Scientist: The target is the TIR domain of the NAD(+) hydrolase TcpA from Theionarchaea archaeon: FEYDVFICHAHEDKEFFVRELAEKLHSKGLRVWYDEFTLSLGDNLRRSIENGLAKSRYGIVVLSKRFFEKEWPQKELDGLVAKEVEGKKVILPVWHGITREEVQSFSSILANRLAASSEKGIDYVVNEILRVL

The starting antibody Fv, numbered sequentially along each chain, is: VH: QVQLVQSGAEVKKPGSSVKVSCKASGGTYDYYAISWVRQAPGQGLEYLGYIASDSGVTNYNEKFKGRVTITADKSTSTAYMELSSLRSEDTAVYYCARYDPGRNKYEPPKMVWGQGTMVTVSS VL: DVVMTQSPLSLPVTLGQPASISCRSSQSLLNIDGELNLNWFQQRPGQSPRRLIYKASIRDSGVPDRFSGSGSGTDFTLKISRVEAEDVGVYYCMQSLQDPFTFGQGTKLEIK

Colleague: All structures and binding effects here are computed rather than measured.

Scientist: Is VH Y31F with VL D33K a gain, a loss or neutral for binding?

Colleague: A large predicted loss. In the parent, VL Asp33 in CDR-L1 forms salt bridges with target Lys14 and Arg19 and a hydrogen bond with target Tyr34. VH Tyr31 rests against target Glu12, Phe16 and Arg66. The new design cannot be placed reliably. A lysine facing two positive residues is a likely cause, though the changes are not separated.

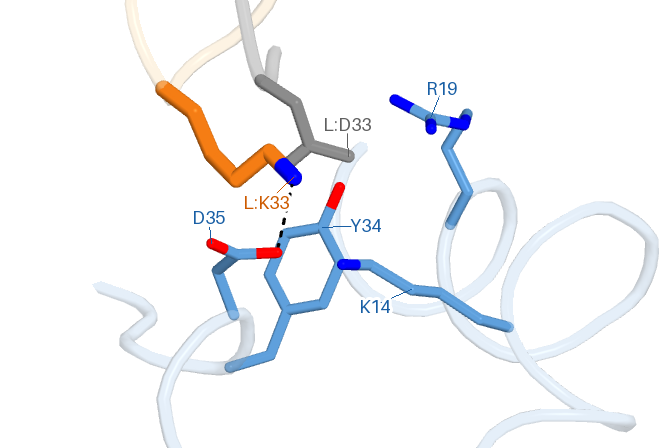
VL D33K is shown with target Lys14, Arg19, Tyr34 and Asp35, the old side chain in gray, the new in orange and the target residues in blue. Dashes in these pictures mark polar contacts in a single prediction; the description keeps to bonds found in a majority of the models.

Scientist: How does VH Y29L with VL D33Q fare against the parent?

Colleague: It is predicted to fare far worse, with no dependable pose. Leucine cannot make the side-chain hydrogen bond that VH Tyr29 offers target Glu12, and glutamine lacks the charge for VL Asp33's salt bridges. Either loss could matter.

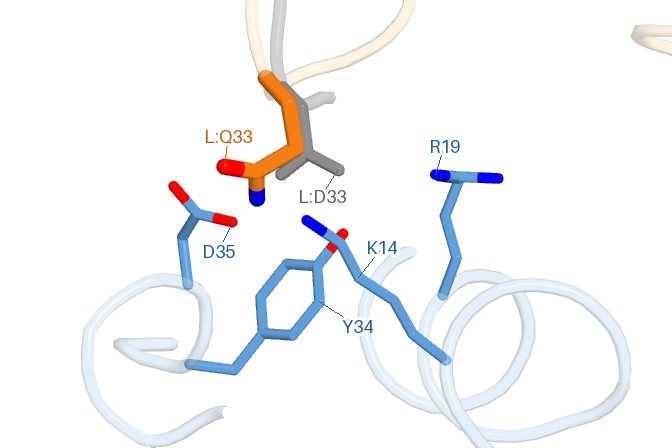
VL D33Q is overlaid on the parent's pose beside target Lys14, Arg19, Tyr34 and Asp35.

Scientist: Tell me what VH Y31F with VL F101R does to affinity.

Colleague: It raises predicted affinity greatly, and this design becomes the parent. VL Phe101 in CDR-L3 has no steady target contact, whereas arginine forms a salt bridge with target Glu15, hydrogen-bonds to its backbone and lies against target Phe16. VH Phe31 only grazes target Arg66, so I infer that the new arginine contributes more, despite VH Tyr99 losing its hydrogen bond to that same glutamate.

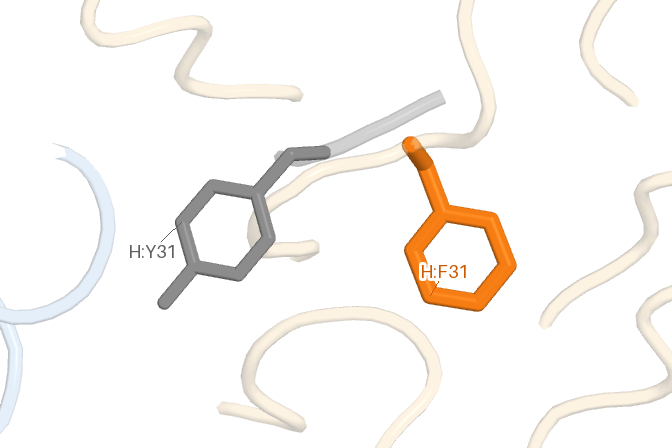
VH Y31F is shown with the old binder overlaid on the new pose and no target residue close enough to draw.

Scientist: How do VH S55D and VL N37R affect the thermodynamic favourability of binding?

Colleague: It goes down sharply in the prediction, leaving the pose uncertain. In the parent, VH Ser55 sits against target Gly97, and VL Asn37 hydrogen-bonds to target Arg19. The new arginine may repel that positive partner, and aspartate may fit poorly in the serine's place.

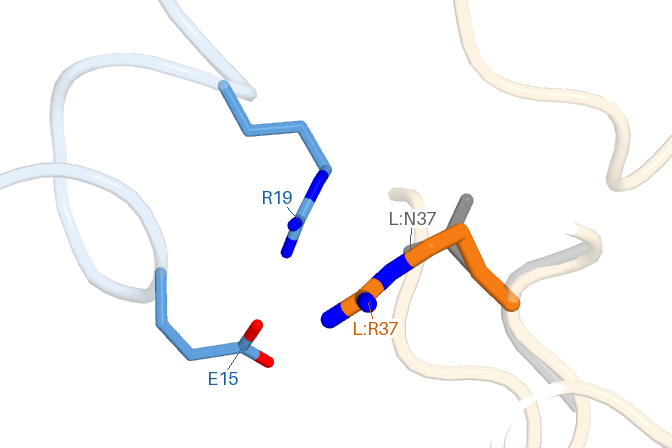
VL N37R is overlaid on the parent's pose near target Glu15 and Arg19.

Scientist: Weaker or stronger with VH R103K and VL L97P?

Colleague: Neither, by prediction, so the parent stays. VH residue 103 only brushes target His11 as arginine or lysine. VL Leu97 touches target Glu23, while proline touches target Arg19 instead, perhaps an even exchange.

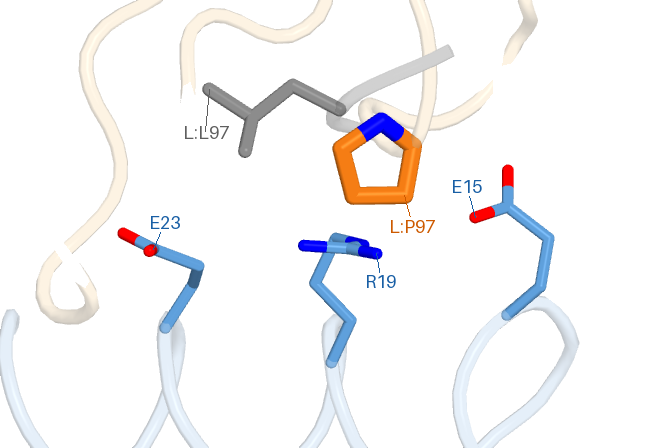
VL L97P appears with target Glu15, Arg19 and Glu23.

Scientist: Gain, loss or neutral for VH G102H with VL E35F?

Colleague: A large computed loss, with no trustworthy placement. The parent's VH Gly102 makes a backbone hydrogen bond to target His11, and VL Glu35 pairs with target Arg19. Phenylalanine cannot keep that salt bridge, and histidine may crowd CDR-H3.

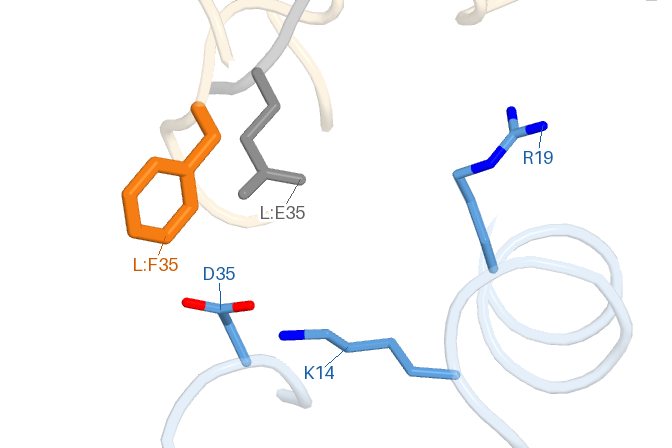
VL E35F appears with target Lys14, Arg19 and Asp35.

Scientist: How does VH R103H with VL N31T fare?

Colleague: Far better in the prediction, and it becomes the parent. VH His103 stays as peripheral as the arginine, skimming target His11 and Ser40. VL Asn31 scarcely reaches target Arg19 and Glu23, but threonine settles against both, and VL Asp33 regains a salt bridge to target Arg19. The branched side chain may fit this helix better, although neither change is tested alone.

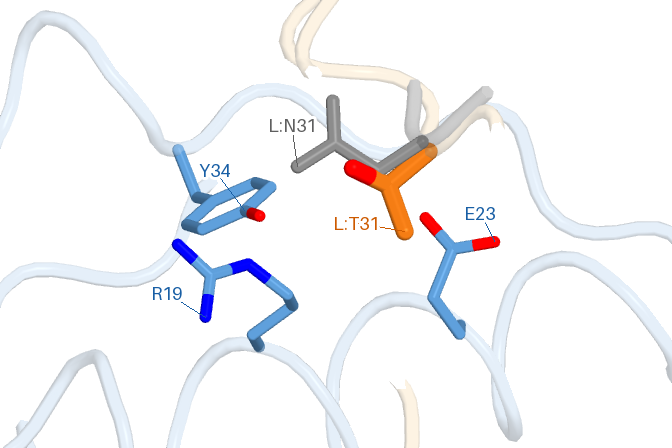
VL N31T appears with target Arg19, Glu23 and Tyr34.

Scientist: What do VH D30N and VH G102A do to affinity?

Colleague: They lower predicted affinity. VH Asp30's salt bridge with target Arg66 becomes a hydrogen bond from neutral asparagine. VH Ala102 keeps the backbone bond to target His11, but VH Tyr50 loses its bond to the backbone of target Phe16. The missing charge is a plausible cause, though the added methyl could also cost something.

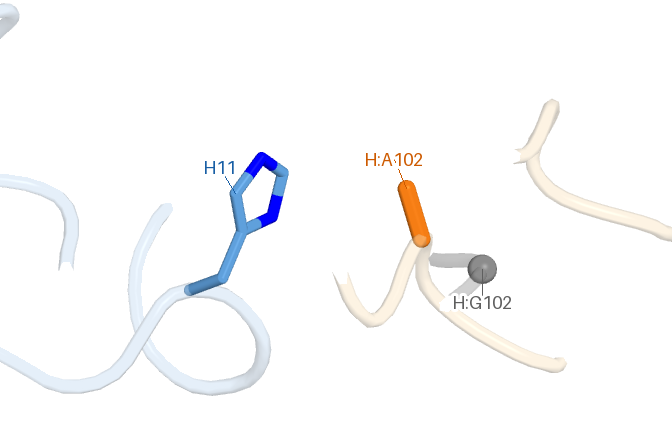
VH G102A appears beside target His11.

Scientist: How does VH K105E affect the favourability of binding?

Colleague: It is computed to go down. VH Lys105 lightly touches target His11, Asp35 and Ser40, and glutamate keeps only the first. Such faint contacts explain little, but a negative charge near the target's aspartate may be unfavourable.

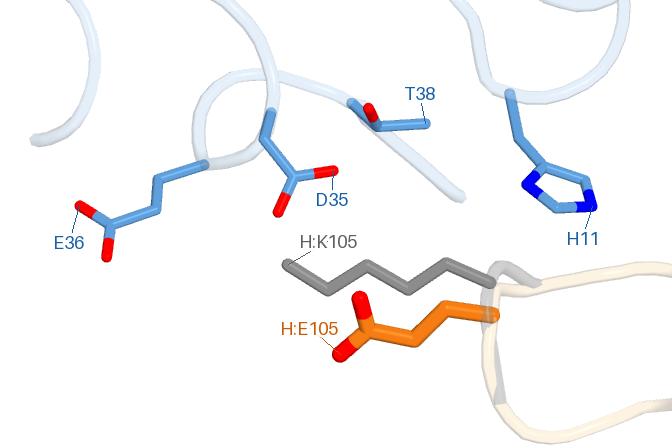
VH K105E appears with target His11, Asp35, Glu36 and Thr38.

Scientist: Weaker or stronger with VH A33Y?

Colleague: Stronger, as modelled, and it becomes the parent. Alanine at this CDR-H1 position already touches target Phe16. Tyrosine keeps that contact and adds a hydrogen bond to the backbone of target Glu12, while VH Phe31 now rests against target Glu12 and Arg66. This change stands alone, and its benefit probably comes from combining a ring with a hydroxyl that reaches the backbone.

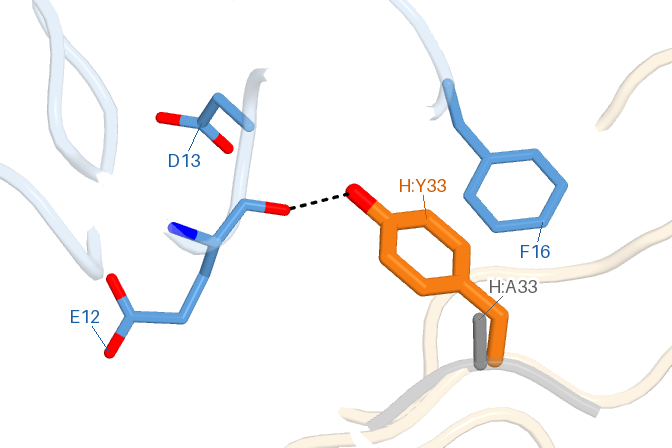
VH A33Y appears with target Glu12, Asp13 and Phe16.

Scientist: How would you label VH K105V with VL T31R?

Colleague: A large predicted loss, without a reliable pose. The parent's VL Thr31 fits against target Arg19 and Glu23, where a long, positive arginine may bring crowding and repulsion. Valine also removes VH Lys105's charge near target His11 and Ser40, so either change could be responsible.

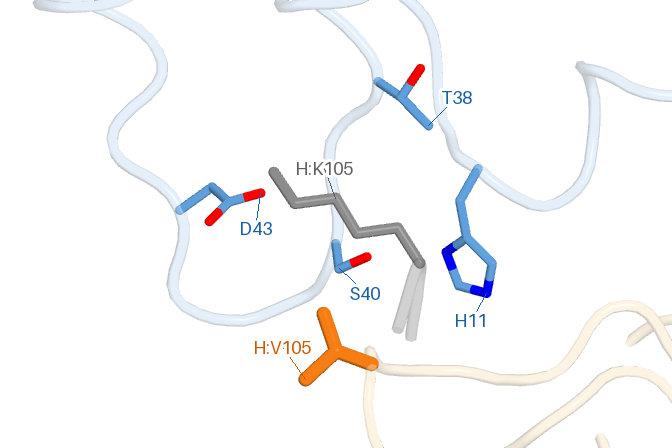
VH K105V is overlaid on the parent's pose near target His11, Thr38, Ser40 and Asp43.

Scientist: How does VH F31Y with VL D33F compare with the parent?

Colleague: It is predicted to fare worse. VH Tyr31 keeps the ring contacts and adds a hydrogen bond to target Asp13. VL Phe33 lies along target Val32 through Asp35, but gives up the salt bridges to target Lys14 and Arg19 and the hydrogen bond to target Tyr34. The extra packing seems not to repay those losses.

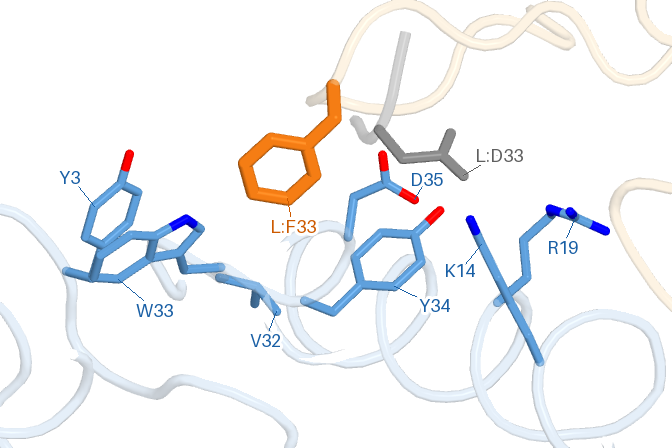
VL D33F appears with target residues including Lys14, Arg19, Val32, Trp33, Tyr34 and Asp35.

Scientist: Tell me what VH F31Y with VL D99K does to affinity.

Colleague: It leaves predicted affinity about unchanged, so the parent stays. Either ring at VH position 31 contacts target Glu12 and Arg66. VL Lys99 replaces a like-charge encounter with target Glu20 by a salt bridge and hydrogen-bonds to the backbone of target Phe16. VH Gly102, however, loses its bond to target His11, which may offset those additions.

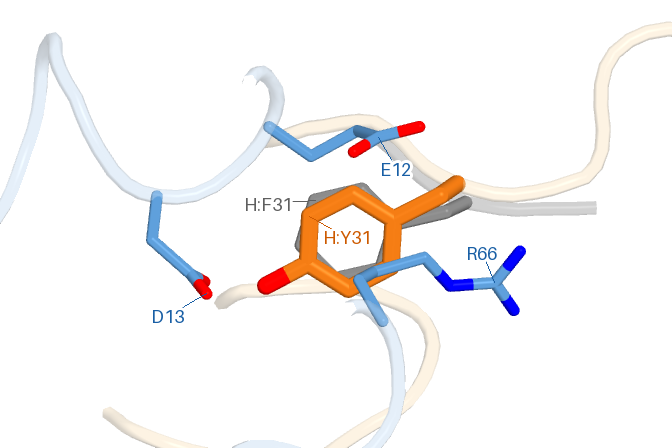
VH F31Y appears with target Glu12, Asp13 and Arg66.

Scientist: How is the favourability of binding affected by VH P101N?

Colleague: It is essentially unaffected in the prediction, and the parent is kept. Proline and asparagine both lean on target Glu12, suggesting that this CDR-H3 contact does not require proline's ring.

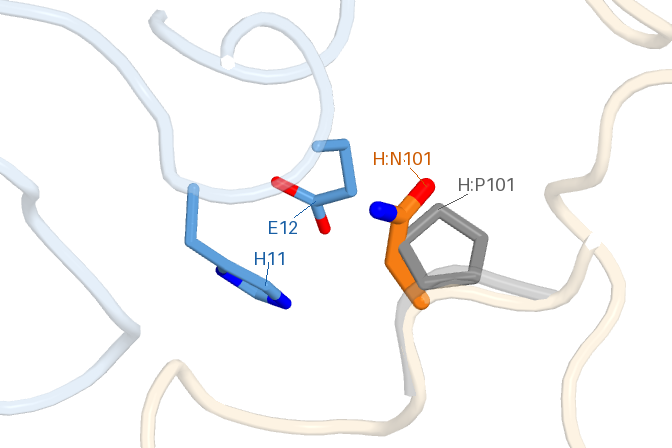
VH P101N appears with target His11 and Glu12.

Scientist: Which design is best overall?

Colleague: The one carrying VH Y31F, A33Y and R103H with VL N31T and F101R. It has a confidently modelled interface and is predicted to bind far better than the start: VH: QVQLVQSGAEVKKPGSSVKVSCKASGGTYDFYYISWVRQAPGQGLEYLGYIASDSGVTNYNEKFKGRVTITADKSTSTAYMELSSLRSEDTAVYYCARYDPGHNKYEPPKMVWGQGTMVTVSS VL: DVVMTQSPLSLPVTLGQPASISCRSSQSLLTIDGELNLNWFQQRPGQSPRRLIYKASIRDSGVPDRFSGSGSGTDFTLKISRVEAEDVGVYYCMQSLQDPRTFGQGTKLEIK

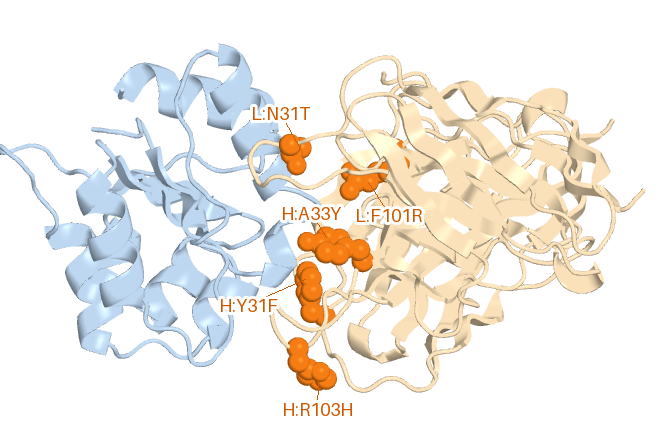
The whole final complex shows the target in pale blue, the binder in pale orange and the side chains that differ from the start as orange spheres.

Scientist: What does this target want from a binder?

Colleague: The predictions favour charges matched patch by patch. That means acidic VL Asp33 and Glu35 facing target Lys14 and Arg19, acidic VH Asp30 and Asp54 facing target Arg66, and basic VL Arg101 reaching target Glu15. They also favour VH Tyr33, Tyr50 and Tyr99 around target Phe16, compact VL Thr31 with hydrophobic VL Ile32 near target Glu23, and CDR-H3 backbone bonds to target His11.

VH position 31 appears to accept phenylalanine or tyrosine, and VH position 101 proline or asparagine. The predictions argue against glutamate at VH position 105. With less certainty, because the changes come in pairs, they also discourage removing the salt-bridging acids, putting arginine at VL position 31 or 37 beside target Arg19, and enlarging VH Gly102.